# Side-chain swaps in a helical minibinder against a ferritin-like protein

The target was a ferritin-like domain-containing protein from an Acidobacteriaceae bacterium, possibly a single domain of it. The modelled site lay mostly on helices, where nonpolar side chains mixed with small, polar and charged residues.

Target sequence: MRVQSVDQLFLHGLTYVYDAEKQLTEALPKMAEAAENPQLRQAFEQHLSETKEHVGRSEEIFKRMNQQPQANPNAILKQMRQEAEQMIQNTDQGPVRDAALIVAGNQVEHFEMACWGSLRTFAKLLGKEDVADIIQKTLDEEKQADAKLTQIGEQQVNIQALHKSASASAGAR

Starting binder sequence: GSDDDDDDDDDDNDELYDALYDALEMIAMMYMMLQELLEEMIEEGASEESIEEVEFQIEMLGAAYETVANMLENLERNQ

The predicted pose of the binder on its target:
């Protein structure tokens, strides 16, 4: 598609990230079900609730731009989901799968932060401060979801180290 | 409906290639637009905070670009 202006780039990008949010509402329950760690499962379930709100906010942004909501299939999110599904199929439920799910979640959140952050900047350039404020709420929630996954991963690693120090302390390092 | 297994596999990969190339092009356009904005902000003496915010977004887009480029390379290798 040929894009010739900031407002065309904004609207084009919005269609992709809108679809990404919709896809994520389908992916997050599967990730939660696959997770063993209860904090990780709860993090995916909480983010599902946030992501459903992001879908609604995306539709509100379209409305404020005098556009009808339109989803353009996001192949990047689809590919990330397929890779996560392959990791689930190739791991048993447990800490190794949980680590893989955290990496997959971080990758998705970083992608969403890149897209939403750029769209917020474009909204400001277009003089649409109300739209930029809506995007900021979504961006803050994506940043928090990403940080929470990282924190769970660090806590899970610490728990694994404590359990293994009793049996492997003689060979550690 | 009437097509068999082999046709579906090849068609799916071609459509995935096209969709990923379109997404990569969108990321590249966002990246170039933010680079042009950053250059203008520096020339006009924008605040350090505003410049750092745009620099961070450019960095995030660069990482996203690399992720998609790796997906495309993996698809090309698998044919």
């Amino acid at each position: 598609m040929r894009v010739q202006s900031v407002d065309q780039l904004f609207l084009h990008g919005l269609t992709y990230v809108y679809d990404a949010e919709k896809q994520l509402t389908e992916a997050l329950p599967k990730m939660a079900e696959a997770a063993e760690n209860p904090q990780l499962r709860q993090a995916f379930e909480q983010h599902l609730s946030e992501t459903k709100e992001h879908v609604g906010r995306s539709e509100e942004i379209f409305k404020r731009m005098n556009q009808q909501p339109q989803a353009n299939p996001n192949a990047i999110l689809k590919q990330m989901r397929q890779e996560a599904e392959q990791m689930i199929q190739n791991t048993d439920q447990g800490p190794v799968r949980d680590a893989a799910l955290i990496v997959a979640g971080n990758q998705v959140e970083h992608f969403e932060m890149a897209c939403w952050g750029s769209l917020r900047t474009f909204a400001k350039l277009l003089g649409k401060e109300d739209v930029a404020d809506i995007i900021q709420k979504t961006l803050d929630e994506e940043k928090q979801a990403d940080a929470k996954l990282t924190q769970i991963g660090e806590q899970q690693v610490n728990i694994q180290a404590l359990h293994k120090s009793a049996s492997a302390s003689a060979g550690a390092r | 409906g009437s097509d068999d297994d082999d046709d579906d596999d090849d068609d799916d990969n071609d459509e995935l290639y096209d969709a990923l190339y379109d997404a990569l092009e969108m990321i590249a356009m966002m990246y170039m637009m933010l680079q042009e904005l950053l250059e203008e902000m520096i020339e006009e003496g924008a605040s350090e905070e505003s410049i750092e915010e745009v620099e961070f977004q450019i960095e995030m887009l660069g990482a996203a670009y690399e992720t998609v480029a790796n997906m495309l390379e993996n698809l090309e290798r698998n044919q």

The 79-residue binder had two helices and initially no reliable placement on the target. In each round, a script made one or more swaps in the incumbent, the best design so far. All structures and changes in binding were computed, and none was checked by experiment.

## Nonpolar positions along the two helices

In round 1, following M60Y in helix 2, the complex showed impaired predicted binding. A flexible methionine became a bulky aromatic residue, but neither version had a trustworthy pose, so contacts could not explain the loss.

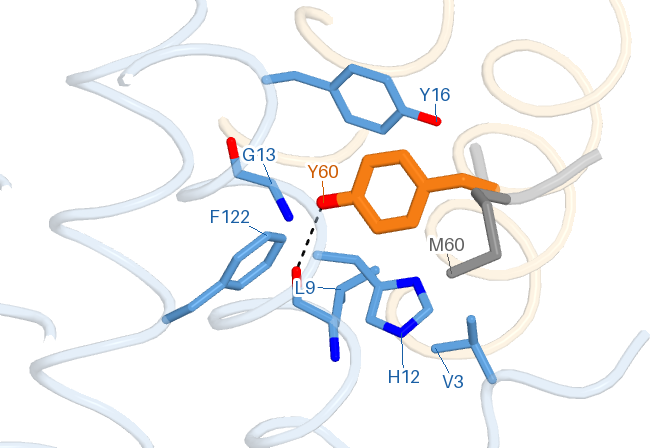
M60Y, with the old binder laid onto the new pose, showing the old side chain in gray, the new in orange and target L9, H12, Y16 and F122 in blue. Throughout, dashed lines are the polar contacts of just the one model drawn; a bond that most other predictions lack is treated as absent in the text.

In round 2, A64S and M71L together were predicted to harm binding. They added a hydroxyl and a branched side chain to helix 2, but the placement stayed uncertain, and the starting design was retained.

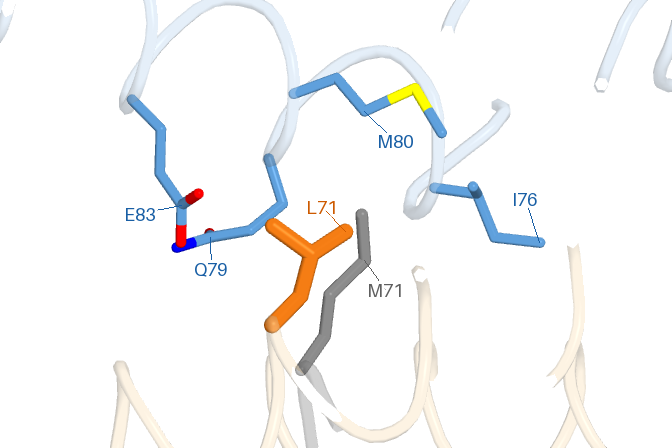
M71L beside target I76, Q79, M80 and E83.

The round 3 variant, with M33P and L37M in helix 1 and V68I in helix 2, was expected to bind less tightly than the incumbent. Proline tends to disrupt helices, although no dependable pose or single swap tied the loss to it.

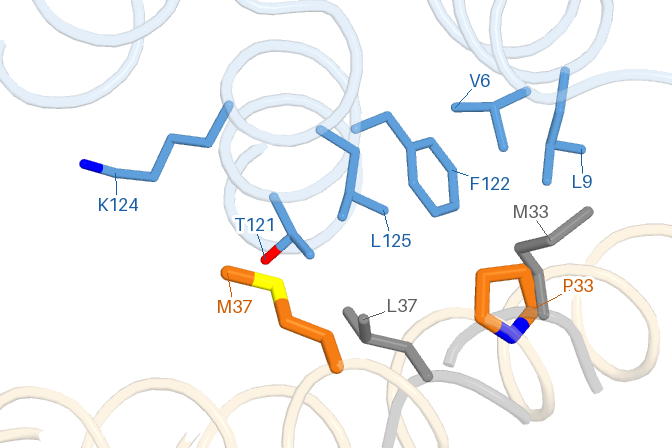
L37M and M33P near target V6, L9, T121, F122 and L125.

Following L34A in round 4, modelled binding was impaired. The swap removed most of a nonpolar side chain from helix 1, but with the pose still unresolved, no lost contact could be identified.

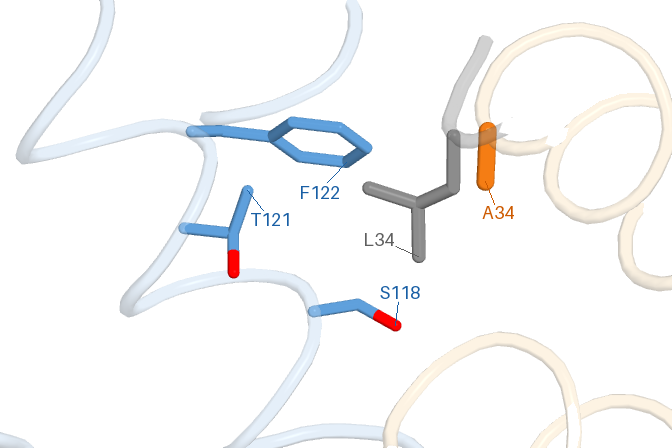
L34A beside target S118, T121 and F122.

In round 5, A23G in helix 1 was predicted to be highly beneficial, and the variant became the incumbent. The binder now had a credible pose, in which G23 lightly touched target I76. Glycine usually costs helix stability, but removing the methyl group may have let the helix settle against the target. The faint contact alone did not explain so large a gain.

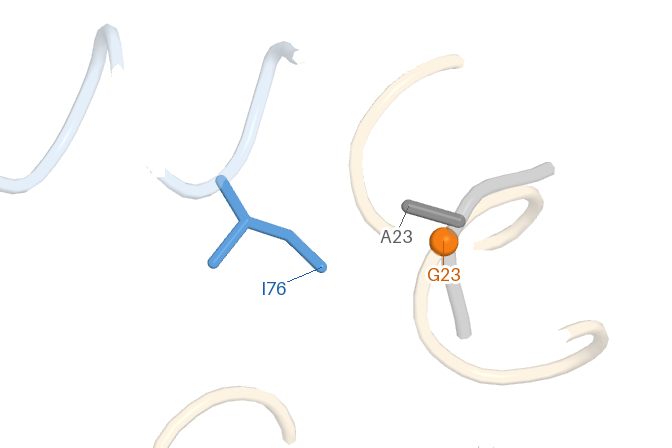
A23G beside target I76.

## The surface facing target I76 and A114

The round 6 variant, L24K with I27Q and A64G, was expected to bind far less tightly than the incumbent. On helix 1, L24 had grazed target I76, and I27 had grazed target I76 and F111. On helix 2, A64 had just reached target F111 and A114. Afterward, the binder could no longer be placed reliably. Polar groups may have suited this nonpolar patch poorly, or another glycine may have loosened the fold.

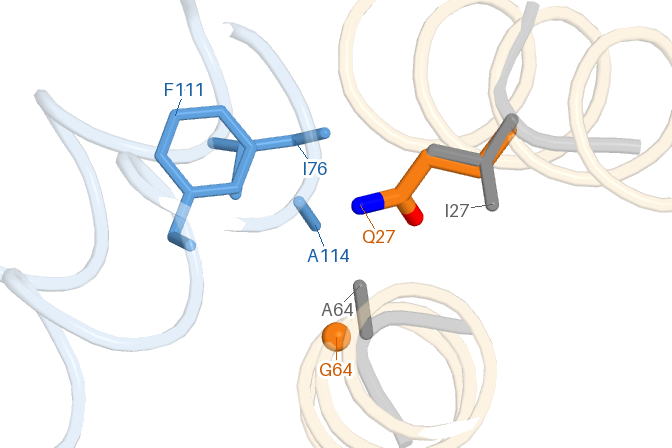
I27Q and A64G near target I76, F111 and A114.

Following M60Y and G62A in round 7, predicted binding was severely impaired. M60 had rested against target H110, M113 and A114, whereas G62 had no consistent partner, and the variant lost its defined pose. A rigid ring may have fitted poorly where methionine could bend, although an effect of G62A was not excluded.

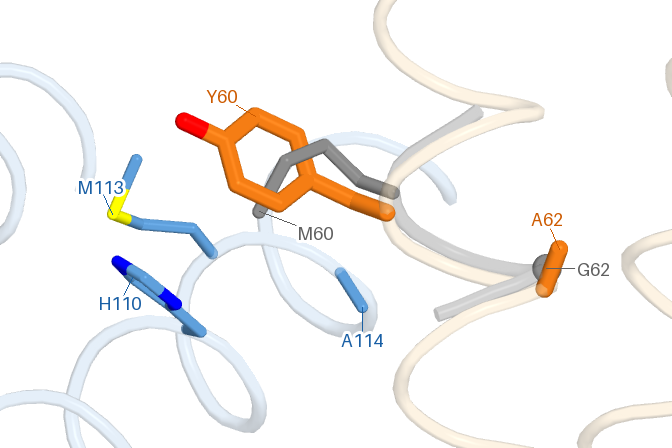
M60Y and G62A with target H110, M113 and A114.

In round 8, A19V, M30H and L61Y were together very harmful to computed binding. A19 had brushed target A75, M30 had packed against target L9, S118 and F122, and L61 had covered target A114. No reliable pose remained. Crowding at the two target alanines and a more polar residue at binder position 30 were both plausible causes.

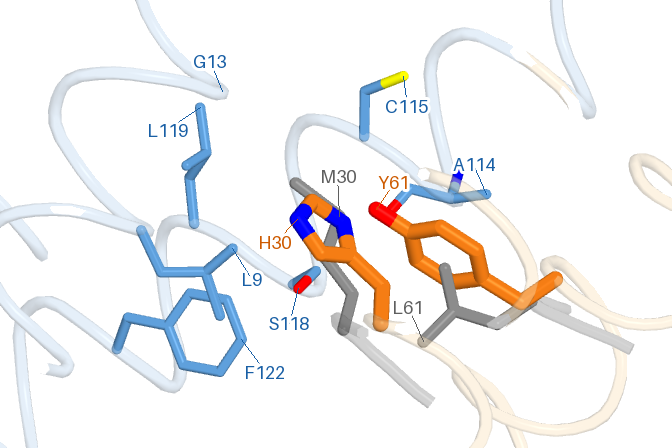
M30H and L61Y near target L9, A114, S118 and F122.

## Helix 2, from target S118 to E83

The round 9 variant, Q57N with M71F, was expected to bind more tightly than the incumbent, and both swaps were carried forward. Q57 had lain against target G117 and S118, hydrogen bonding to S118 and to the backbone of target A114. The shorter N57 kept the G117 contact and the S118 bond, and also bonded to the S118 backbone.

Farther along the helix, M71 had contacted target I76, Q79 and M80, while F71 lay across target Q79, M80 and E83. Binder F56 also gained packing against target M113. A more compact amide or a broader aromatic surface could have improved the fit, but neither was tested alone.

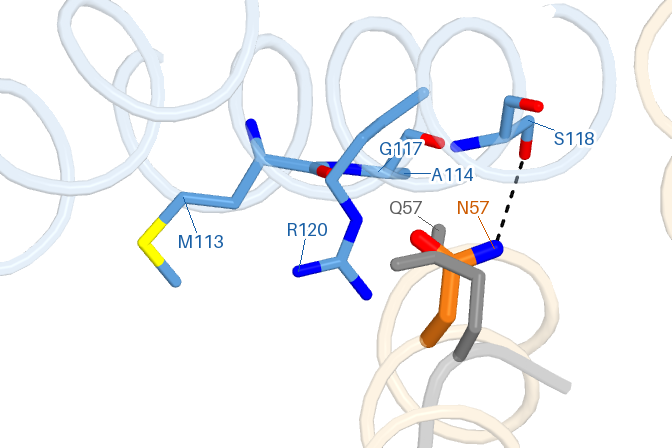
Q57N beside target A114, G117 and S118.

Following M60Y and T67I in round 10, modelled binding was greatly impaired. Y60 retained methionine's partners, target H110, M113 and A114, and I67 packed against target M80 and Q107, which T67 had only skimmed. However, the binder shifted, and its F56 lost target M113. The larger side chains may have been accommodated at the expense of the overall fit, consistent with the losses in the earlier tyrosine 60 variants.

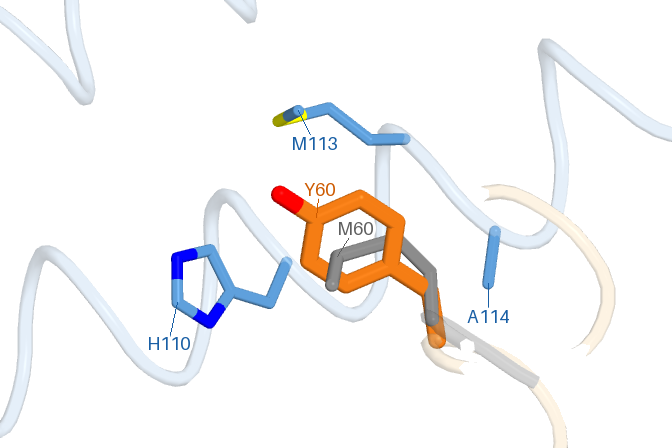
M60Y beside target H110, M113 and A114.

## The patches around target F122 and M80

In round 11, M30T and L34E in helix 1 were predicted to be harmful. M30 had packed against target L9, S118 and F122, whereas T30 scarcely reached the latter two. L34 had contacted target S118 and T121, and E34 kept only T121, adding a hydrogen bond to it. Binder T67 gained packing with target M80, but binder M26 and M33 lost target Y16 and V6, respectively. The new contacts apparently did not repay the lost nonpolar coverage.

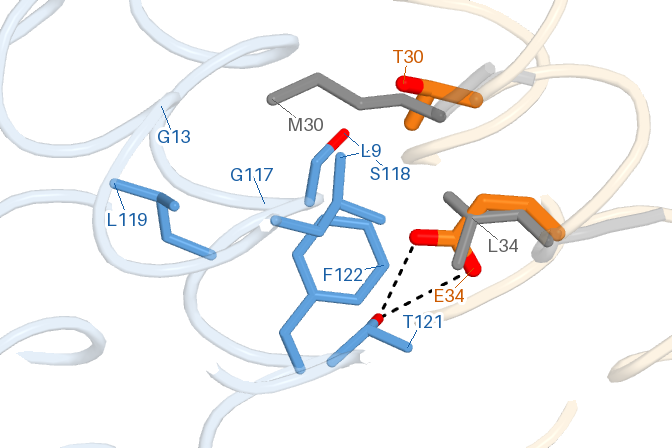
M30T and L34E near target L9, S118, T121 and F122.

The round 12 variant, L37F with F71R, was expected to bind much less tightly than the incumbent. F37 kept leucine's contact with target L125 and added target T121. R71 retained target Q79 but lost M80 and E83, and its positive charge yielded no salt bridge with that glutamate. Lost aromatic packing was a likely cause, though the bulk of F37 may also have mattered.

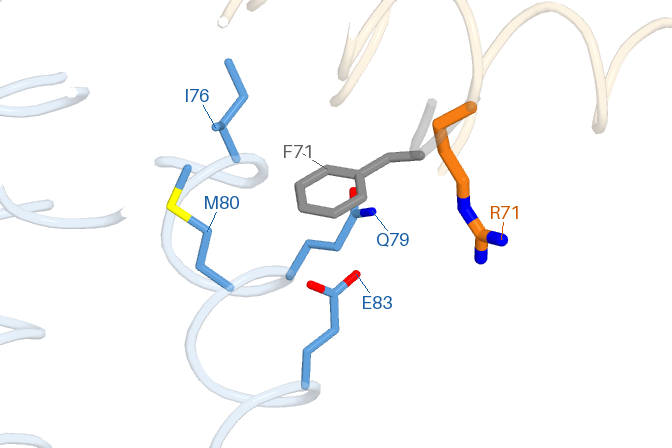
F71R beside target I76, Q79, M80 and E83.

Following M26L, M30F and A63K in round 13, the complex showed improved predicted binding, and all three swaps entered the incumbent. L26 kept target H12 and exchanged target Y16 for M1. F30 met the same target residues as methionine had, L9, S118 and F122, with a ring that may have filled the space more fully. On helix 2, A63 had lacked a steady partner, while the longer K63 reached target H110. Binder M33 lost target V6. The gain could not be assigned to any one swap.

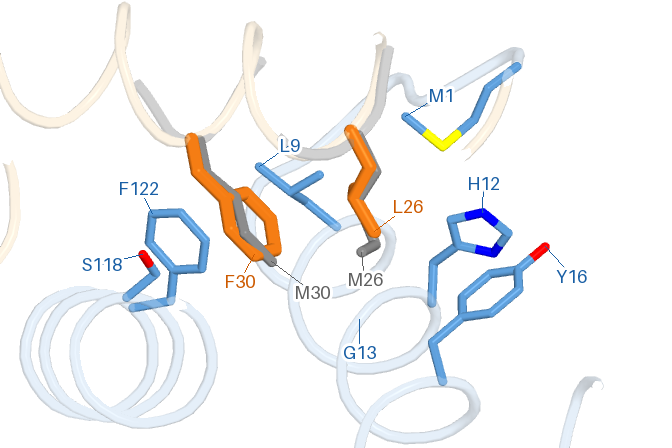
M30F and M26L near target M1, L9, H12, S118 and F122.

In round 14, N70Y was essentially inconsequential for computed binding and was not kept. N70 on helix 2 had made no persistent contact, and tyrosine only grazed target E83. Unlike its binder neighbour F71, this ring probably buried little surface.

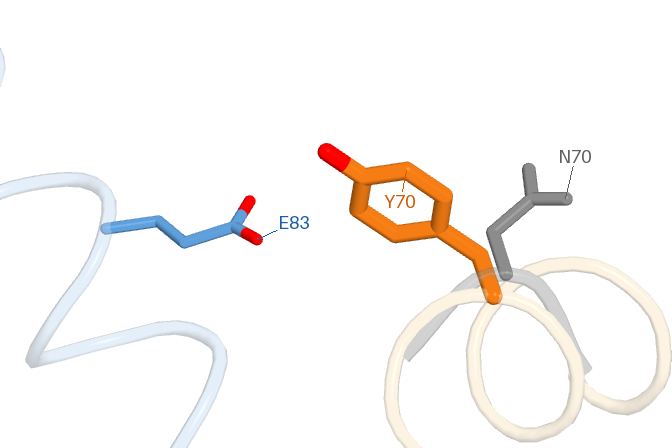
N70Y beside target E83.

Taken alone, L34F in round 15 gave a variant expected to bind less tightly than the incumbent. Leucine had packed against target T121, and phenylalanine added target S118 and F122, but binder M29 lost target M1. The ring may have nudged helix 1 out of position. Together with the alanine and glutamate variants, this suggested a preference for a medium-sized nonpolar side chain.

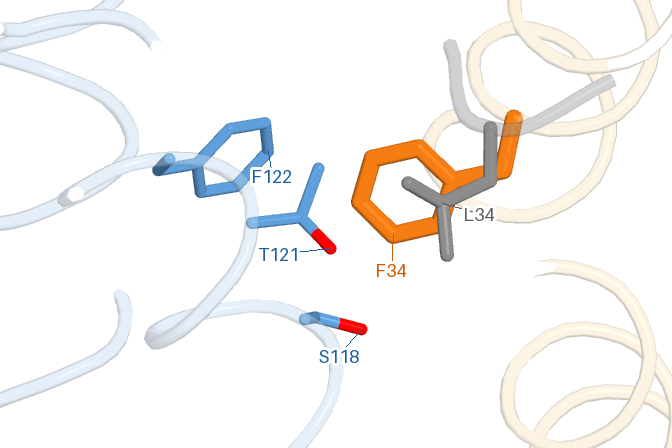
L34F beside target S118, T121 and F122.

## The binder's N-terminal region and the central contacts

Following L16V, L26A and L61F in round 16, predicted binding was sharply impaired. L16 had lightly touched target Q79, L26 had rested on target M1 and H12, and L61 had packed against target A114. The variant had no dependable pose. Shortening the helix 1 side chains may have removed support, while a ring at position 61 may have crowded the interface, as in round 8.

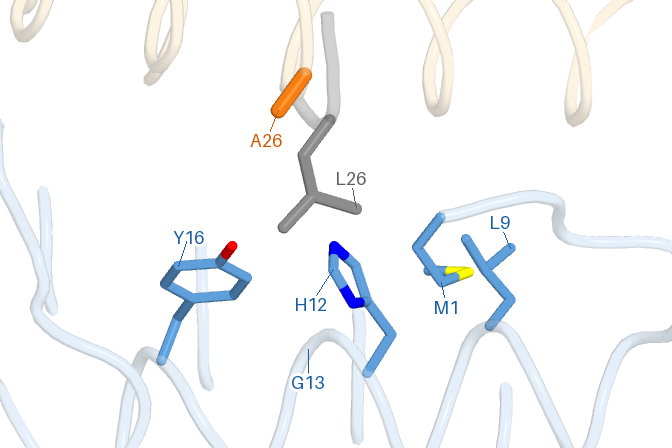
L26A near target M1, L9, H12 and Y16.

In round 17, S2N made no appreciable difference to modelled binding, and the incumbent stood. Neither residue at this loop position contacted the target steadily. A hydrogen bond that binder N57 made to the target A114 backbone in this incumbent was lost, without an evident cost.

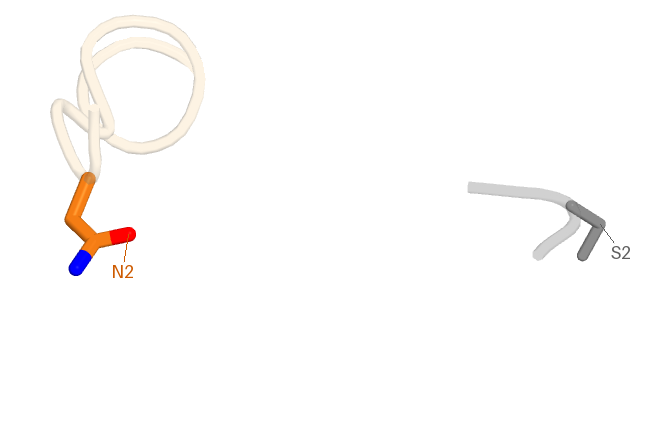
S2N, with the old binder laid onto the new pose and no target residue close enough to draw.

## The assembled interface

The best design came from round 13 and carried A23G, M26L, M30F, Q57N, A63K and M71F. It had a confidently modelled interface and was predicted to bind far better than the start.

Final binder sequence: GSDDDDDDDDDDNDELYDALYDGLELIAMFYMMLQELLEEMIEEGASEESIEEVEFNIEMLGKAYETVANFLENLERNQ

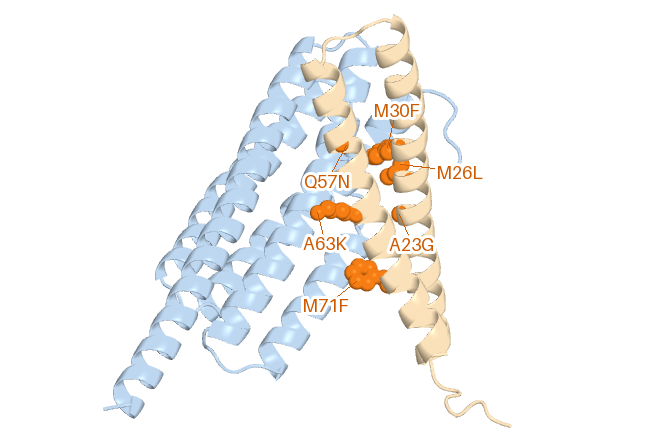
The final complex, with the target in pale blue, the binder in pale orange and side chains that differ from the start as orange spheres.

On binder helix 1, the predictions favored glycine at position 23 near target I76, the only gain traced to a single swap. Nonpolar side chains carried the rest of this helix: L20 against target A75 and I76, L26 and M29 near the target's N terminus, F30 and M33 over target L9 and F122, and a medium-sized L34 against target T121.

On helix 2, they favored a short amide at position 57, bonded to target S118 and the backbones of target A114 and S118. Around it, flexible M60 and aliphatic L61 covered target A114, F56 met target M113 and K143, and K63 reached target H110. Farther along, T67 met target Q107, V68 met target I76, and aromatic F71 spanned target Q79, M80 and E83.

The predictions disfavored tyrosine at binder position 60 and both alanine and phenylalanine at 34. On the less direct evidence of combined swaps, they also argued against rings at 61, polar residues at 24, 27 and 30, proline at 33 and arginine at 71.